Designing a nanobody against a Rugamonas Cache domain protein

A tryptophan on one of the target's strands is the most distinctive residue of this site, offering a broad, flat ring for a binder to lean on. The target is the Single Cache domain 2-containing protein from Rugamonas, and the binder is a nanobody.

Target sequence: MATGRRSALRRLMLAAAALAPALPLSAAPATTADNGTAERTLALVRRAVAHLQQVGPQRAFADFSDPRGAFVDGTLYIAVNDAVSGVNLAHGLTPKVVGNSLLELQDSDGVFVIKKLIAVGNSPNHRGWIEYKWPHPLSHQWQRKRAYTERVGGVLVTSGYFP

Starting nanobody: QVQLAESGGGLVQPGGSLRLSCSASGGTKRIAQLGWYRQAPGKQRELVASIMLLMSGVTNYADSVKGRFTISRDNVEKRVYLEMNNLKPEDTAVYYCNALSNGKNYWGQGTQVTVSS

This is the structural model for those sequences.
Amino acid sequence: MATGRRSALRRLMLAAAALAPALPLSAAPATTADNGTAERTLALVRRAVAHLQQVGPQRAFADFSDPRGAFVDGTLYIAVNDAVSGVNLAHGLTPKVVGNSLLELQDSDGVFVIKKLIAVGNSPNHRGWIEYKWPHPLSHQWQRKRAYTERVGGVLVTSGYFP
Amino acid sequence: QVQLAESGGGLVQPGGSLRLSCSASGGTKRIAQLGWYRQAPGKQRELVASIMLLMSGVTNYADSVKGRFTISRDNVEKRVYLEMNNLKPEDTAVYYCNALSNGKNYWGQGTQVTVSS
């Protein structure tokens, strides 16, 4: 994991000491810092559910699937899955997954992630938290993820963070 | 629907190497994951290695093969490979290429790998 550091200043003998850029090393904001929180995850799912109910599935799913849109927040994004088939209907990080079912996908511990989401969506409260392993968007390593899912009609609206 | 064809199996001595290849044809646009499973006589089919194509390219390996096997893919030719090094007798099995596409698993016919002195 490399952060860009300004490392070599070998021209000090050209500048008077009063002109030396004694800049504090203000690293550019690192893109690695925002793994999310439970509170932000829940808030994002609730906002996505409200949006879906307000504008309908066609517009909402397009908005959720925009990687630069209002429903992506650091590593937090919205995924929507059919609550029966598991087919992805929207995905804020990887829109190319839309139209695919990952029902039989196992995480690095053998957990069927989408089946687990469906089970929570079909529970009496139609919502809740689950844990599984998922590739982190920056490190590309399987890491523990906590996801919140809520069923709305026939779909599951999900986001998650990396604790 | 996806059709898979494996090649590269054979007989090898312990410590040897093999490279398996799998070509995918048919509706391959929607392949979310490619992988290799194996089945030894009298045992259940088990995951060996997989690569998640649509969601970051991350790989997953069975503990028994970590550090010895490497899965890779050729995006242009729709192939997946399994490089198997330091082979052991317990790696003897039929190896199957697998694709997860649109909620379904597709399987090749299998290729035999035999590790024996």
């Amino acid at each position: 994991m490399a952060t860009g550091r300004r490392s070599a200043l070998r021209r000090l003998m050209l500048a008077a000491a009063a002109l030396a850029p004694a800049l504090p090393l203000s690293a550019a904001p690192a893109t690695t810092a925002d793994n999310g929180t439970a509170e932000r995850t829940l808030a994002l799912v609730r906002r996505a559910v409200a949006h879906l109910q307000q504008v309908g599935p066609q517009r909402a799913f397009a908005d959720f699937s925009d990687p630069r849109g209002a429903f992506v927040d650091g590593t937090l994004y919205i995924a929507v899955n059919d609550a029966v088939s598991g087919v992805n209907l929207a995905h804020g990080l990887t829109p190319k997954v839309v139209g695919n079912s990952l029902l039989e996908l196992q995480d690095s511990d053998g957990v069927f992630v989408i089946k687990k989401l469906i089970a929570v969506g079909n529970s009496p409260n139609h919502r809740g938290w689950i844990e599984y392993k998922w590739p982190h968007p920056l490190s590309h390593q399987w890491q523990r993820k906590r996801a919140y899912t809520e069923r709305v009609g026939g779909v599951l609206v999900t986001s998650g963070y990396f604790p | 629907q996806v059709q898979l064809a494996e090649s590269g199996g054979g007989l090898v001595q312990p410590g040897g190497s093999l490279r398996l290849s799998c070509s995918a044809s048919g509706g391959t646009k929607r392949i979310a994951q490619l992988g290799w499973y194996r089945q030894a006589p009298g045992k259940q089919r088990e995951l060996v290695a997989s690569i998640m194509l649509l969601m970051s390219g991350v790989t997953n390996y069975a503990d028994s093969v970590k550090g010895r096997f490497t899965i890779s893919r050729d995006n242009v030719e729709k192939r997946v490979y399994l490089e198997m090094n330091n082979l052991k007798p317990e790696d003897t099995a039929v190896y199957y290429c697998n694709a997860l596409s649109n909620g379904k698993n597709y399987w090749g016919q299998g290729t035999q790998v035999t590790v024996s002195s």

That tryptophan is target W142, and the nanobody meets it with M52, V58 and the backbone of T59, all in CDR2, the second of its three binding loops. Numbering is sequential along each chain, not by an antibody scheme. All structures here are computed, and each mutation's effect is inferred from a model's assessment of the interface, not measured. Each variant is made from and compared with the parent, the best design so far. Mutations are always in the binder.

What does R30->S do in CDR1, where the arginine only grazes target G99 and N100?

Result: The predicted effect is neutral, and the parent stays. The serine brushes target N100, the pose shifts, and binder N60 leaves target S108. The arginine apparently contributes little here.

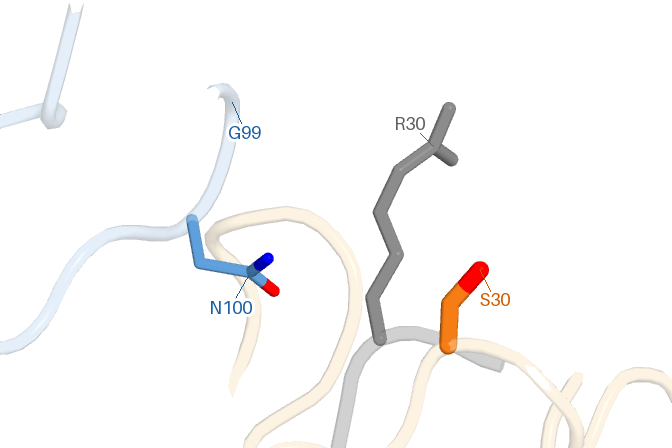
R30->S near target G99 and N100, with the old side chain gray, the new one orange and target residues blue. These views use one predicted model apiece and draw its polar contacts as dashes; some don't hold up in repeat predictions, and the text doesn't count them.

What about R30->K, which keeps the positive charge beside target G99 and N100?

Result: Again the model sees little difference, so the mutation is dropped. The lysine rests against target N100, but this closer contact seems to add little.

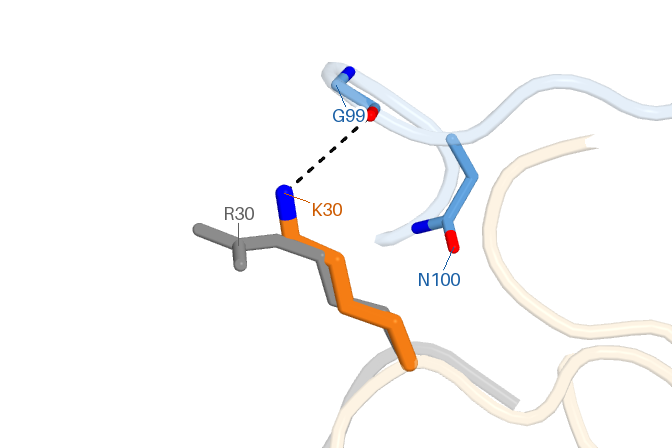
R30->K beside target G99 and N100.

In CDR2, V58 sits against target P135, H140 and W142. How does V58->H fare?

Result: The variant is far less likely to bind, by the model, which cannot place it reliably on the target. A larger, more polar ring may not fit where the compact valine did.

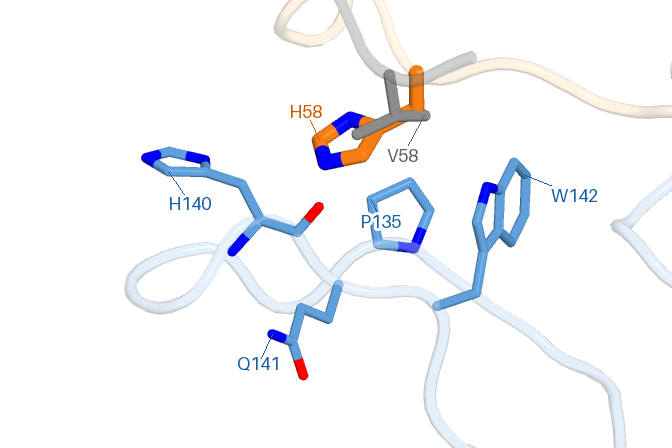
V58->H with target P135, H140, Q141 and W142.

What happens with V58->L, which offers target P135, H140 and W142 a longer nonpolar side chain?

Result: The predicted effect is negative, and no dependable pose emerges. Since leucine is also hydrophobic, the likely obstacle is size or shape.

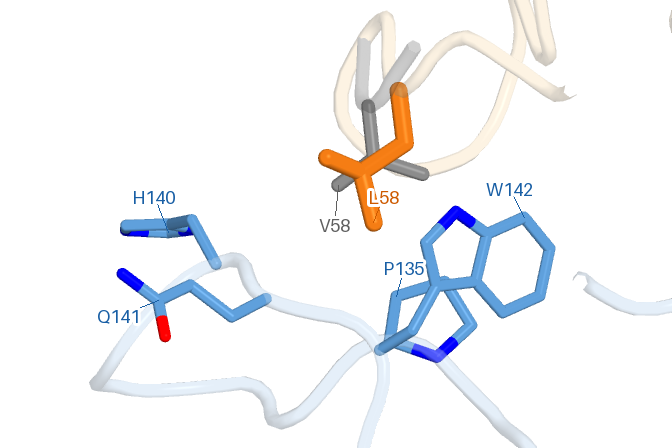
V58->L with target P135, H140, Q141 and W142.

What comes of combining R30->G, L54->V, V58->Y and G103->A? In the parent, R30 skims target G99 and N100, L54 touches target V97, V58 meets target P135, H140 and W142, and G103 in CDR3 shares a backbone hydrogen bond with target S101.

Result: The predicted effect is strongly negative, and the pose is uncertain. A bulky residue at 58 is a plausible cause, but the four mutations cannot be separated.

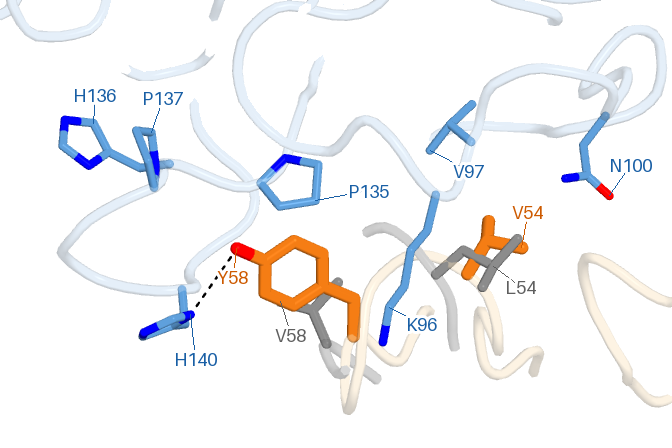
V58->Y and L54->V among target residues including V97, P135 and H140.

L100 in CDR3 lies against target L102, E104 and L105. What follows from L100->P?

Result: By the model, this variant is far more likely to bind, and it becomes the parent. Proline keeps only the contact with target E104, but the pose shifts, and binder Q33 and N60 gain hydrogen bonds to the backbones of target Q106 and S108, respectively. Proline's small, rigid ring may let the nanobody settle at a better angle.

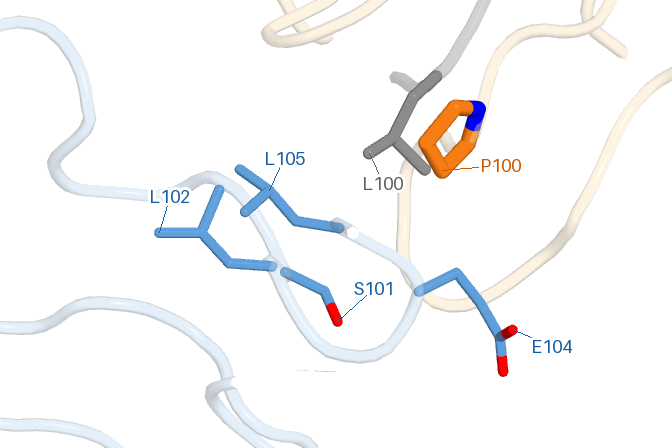
L100->P with target S101, L102, E104 and L105.

How does G103->P fare, given that the glycine's backbone hydrogen-bonds to target S101?

Result: The predicted effect is negative, so glycine stays. The proline makes no lasting contact, and binder N60 loses its bond to target S108. Proline lacks a backbone NH and glycine's flexibility, and either could matter.

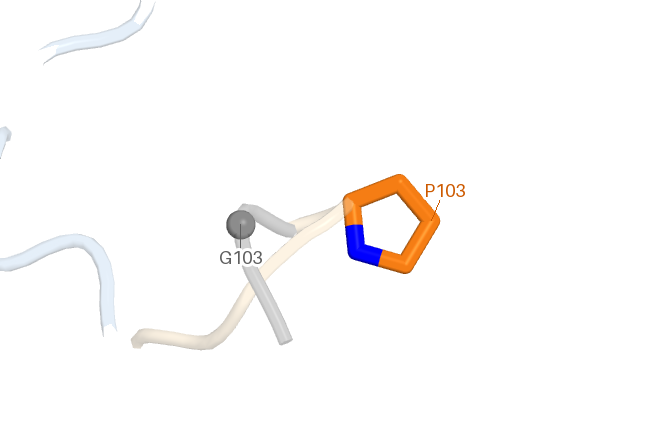
G103->P, with the parent laid onto the variant's pose.

What do Q33->V, M52->N, L54->A and M55->I do together? Q33 bonds to the backbone of target Q106, M52 presses on target L105 and W142, L54 on target V97, and M55 on target V97 and W134.

Result: Binding becomes far less likely, by the model, with no trustworthy pose. Removing a hydrogen-bonding group and much nonpolar surface at once probably costs too much, though no single mutation can be blamed.

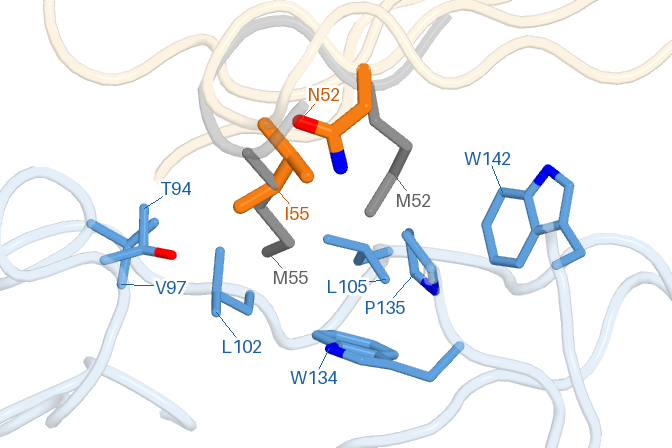
M55->I and M52->N laid onto the parent's pose, near target V97, L105, W134 and W142.

L54 rests on target V97. What does L54->F do?

Result: The predicted effect is large and negative. The phenylalanine reaches target T94 as well as V97, the pose shifts, and binder M55 picks up target P135. These added contacts do not explain the decline; perhaps the ring forces a poorer overall fit.

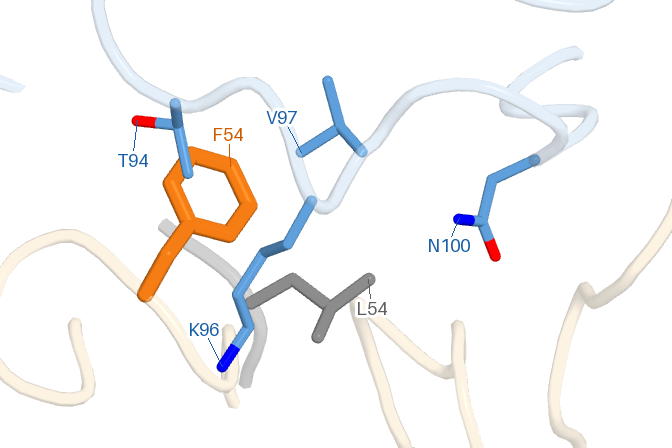
L54->F with target T94, K96, V97 and N100.

What is the effect of Q33->T, L54->A, P100->L and N105->H? In the parent, Q33 bonds to the backbone of target Q106, L54 touches target V97, P100 leans on target E104, and N105 hydrogen-bonds to that same glutamate.

Result: This variant is far less likely to bind, by the model, and its placement is unresolved. Undoing the proline at 100 is a reasonable suspect, but the other mutations may contribute.

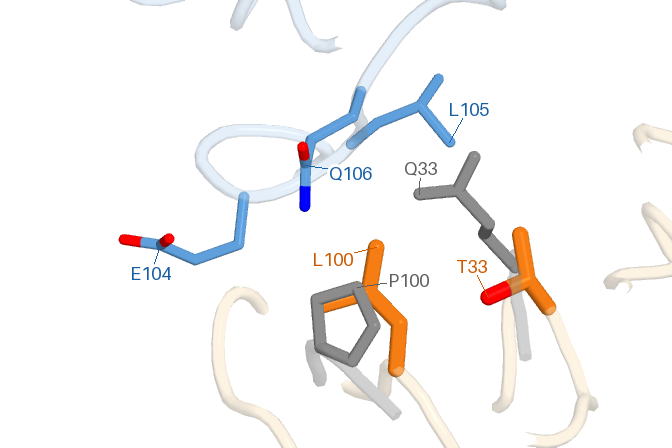
P100->L and Q33->T with target E104, L105 and Q106.

V58 still meets target P135, H140 and W142. What happens with V58->P?

Result: The predicted effect is strongly positive, making this the new parent. Proline nestles against target P135 and W142. Binder M55 gains contact with target P135, binder S56 hydrogen-bonds to target H140, and the backbone of binder N102 bonds to target N100. Proline is compact like valine, often pairs well with aromatic rings, and may also steady CDR2.

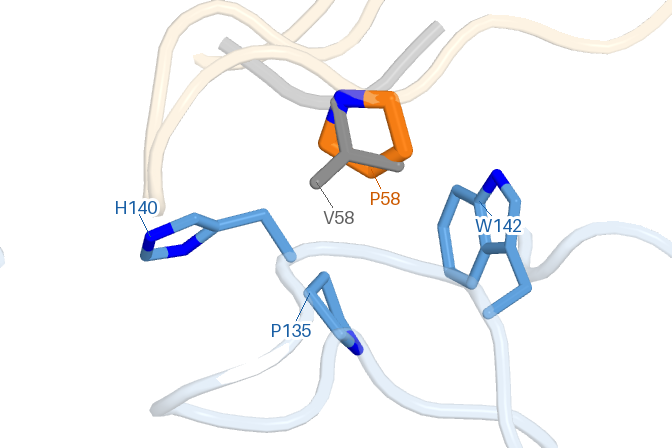
V58->P with target P135, H140 and W142.

How do R30->D, Q33->N, P58->V and N105->R fare together? R30 now hydrogen-bonds to target G99 and N100, Q33 bonds to target Q106, P58 sits on target P135 and W142, and N105 lies against target E104.

Result: The model predicts a large negative effect. D30 and N33 make only glancing contacts, V58 meets target P135, H140 and W142, and R105 stays on target E104. Binder Y37, M55 and N102 lose their links to target Q106, P135 and N100, respectively. Reverting position 58 probably contributes, and the shorter N33 may fall short of target Q106, but neither is isolated here.

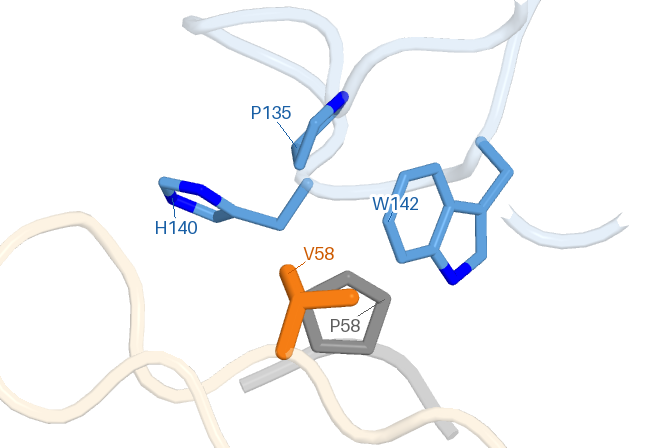
P58->V with target P135, H140 and W142.

S56 in CDR2 touches and hydrogen-bonds to target H140. What does S56->Y change?

Result: The predicted effect is neutral, and the parent is kept. Tyrosine spreads across target H136, P137 and H140 without the hydrogen bond, while binder M52 leaves target P135 and binder T59 loses its backbone bond to target W142. Gains and losses may cancel.

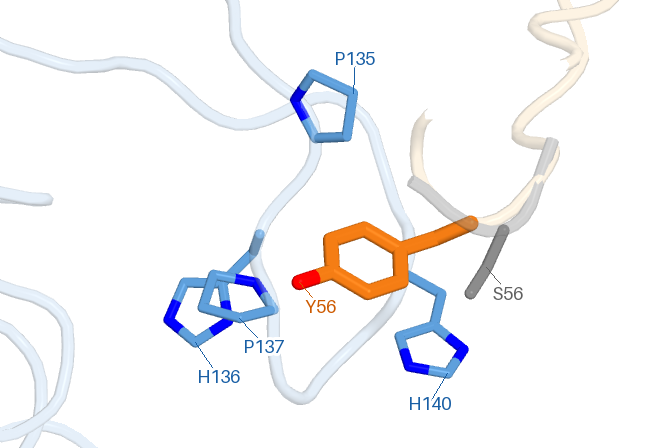
S56->Y with target H136, P137 and H140.

What about K104->N in CDR3, where the lysine hardly reaches target E104?

Result: The variant is about as likely to bind as the parent, by the model, and is not kept. Asparagine's contact is equally faint, suggesting that the opposite charges formed no important pair.

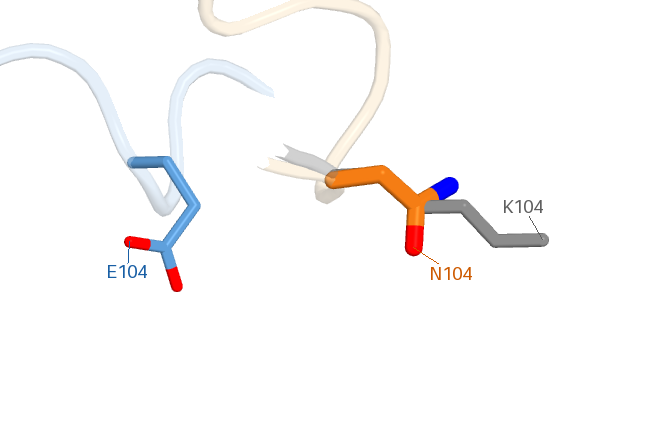
K104->N beside target E104.

G103 pairs backbone to backbone with target S101. What does G103->N do?

Result: The predicted effect is strongly negative. Asparagine merely brushes target S101, L103 and E104. Binder R30 and N102 lose their backbone bonds to target N100, and binder M52 leaves target P135. A side chain here may hinder the loop's close approach.

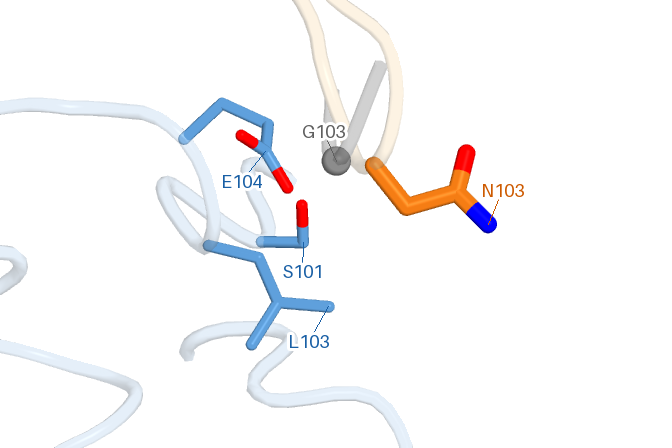
G103->N with target S101, L103 and E104.

What follows from A32->I, L53->I, M55->I and S56->Y? A32 in CDR1 grazes target L102 and L105, L53 has no consistent contact, M55 lies on target W134 and P135, and S56 bonds to target H140.

Result: The variant is more likely to bind, by the model, and all four mutations pass into the new parent. I32 fits against target L102 and L105, I53 still lacks a steady partner, I55 meets target V97, W134 and P135, and Y56 covers target P135, H136, P137 and H140. Binder L54 replaces R30 against target N100, and binder M52 leaves target P135. Better nonpolar packing is a plausible reason, but no one mutation earns the credit, and S56->Y alone was neutral.

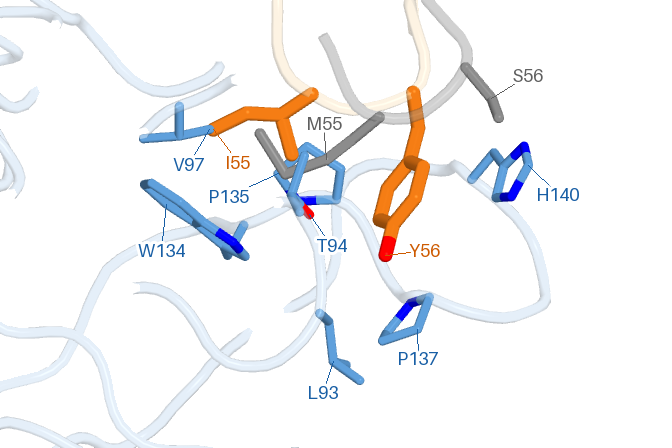
S56->Y and M55->I among target residues including V97, W134, P135, P137 and H140.

In this parent, G103 only skims target S101, L103 and E104. How does G103->N fare here?

Result: The predicted effect is negative. Asparagine settles on target L103, but binder I32, Y37 and L54 lose their contacts with target L105, Q106 and N100, respectively. Glycine's small size or flexibility seems to matter even without its hydrogen bond.

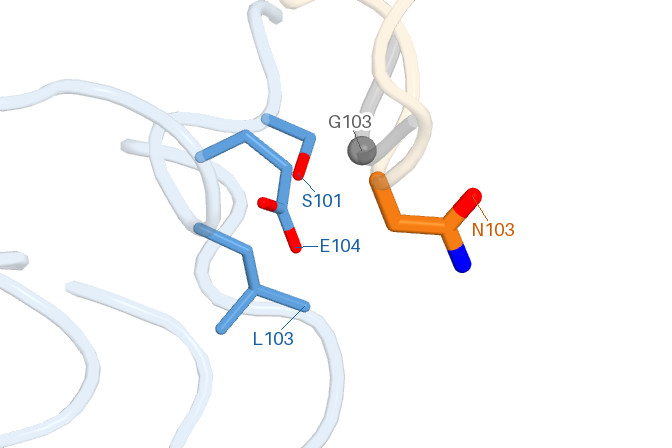
G103->N with target S101, L103 and E104.

N102 in CDR3 lightly touches target S101. What does N102->S do?

Result: The predicted effect is neutral, and the parent stands. Serine touches target S101 just as lightly, so this side chain probably matters little.

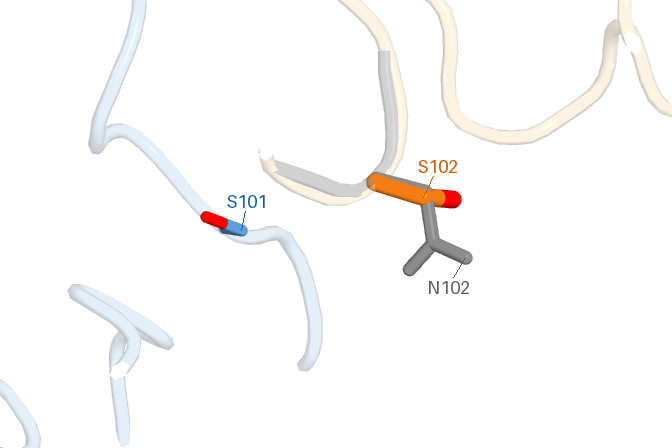
N102->S beside target S101.

The best design overall carries A32->I, L53->I, M55->I, S56->Y, V58->P and L100->P. By the model, it is far more likely to bind than the starting nanobody, and its interface is predicted with confidence.

Final nanobody: QVQLAESGGGLVQPGGSLRLSCSASGGTKRIIQLGWYRQAPGKQRELVASIMILIYGPTNYADSVKGRFTISRDNVEKRVYLEMNNLKPEDTAVYYCNAPSNGKNYWGQGTQVTVSS

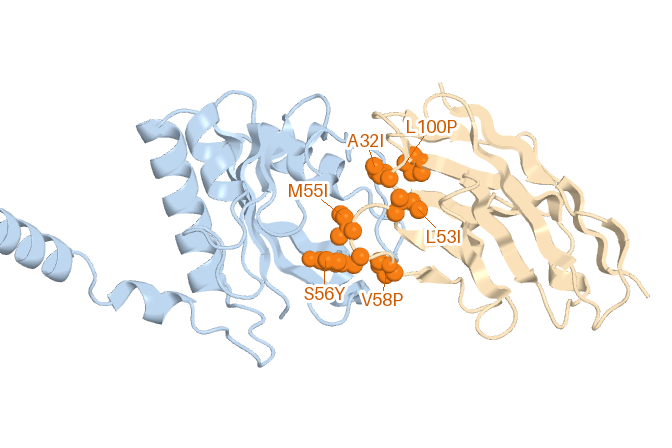
The whole final complex, with the target pale blue, the binder pale orange and side chains that differ from the start as orange spheres.

Against this target, the predictions most clearly favor compact, rigid prolines at binder positions 58 and 100, the first against target P135 and W142 and the second beside target E104. Around them, the favored design uses nonpolar side chains: M52 on target L105 and W142, I32 on target L102 and L105, and I55 on target V97, W134 and P135, with aromatic Y56 near target H140. Those last three improved the prediction only as part of a group. Binder Q33 and Y37 supply hydrogen bonds to target Q106, and binder N60 supplies one to target S108.

The predictions also favor keeping glycine at binder position 103 and leucine at 54. They argue against asparagine or proline at 103, phenylalanine at 54, and side chains larger than valine at 58, while the single mutations tried at 30, 102 and 104 make little difference. Overall fit appears to count for more than extra contacts at any one residue.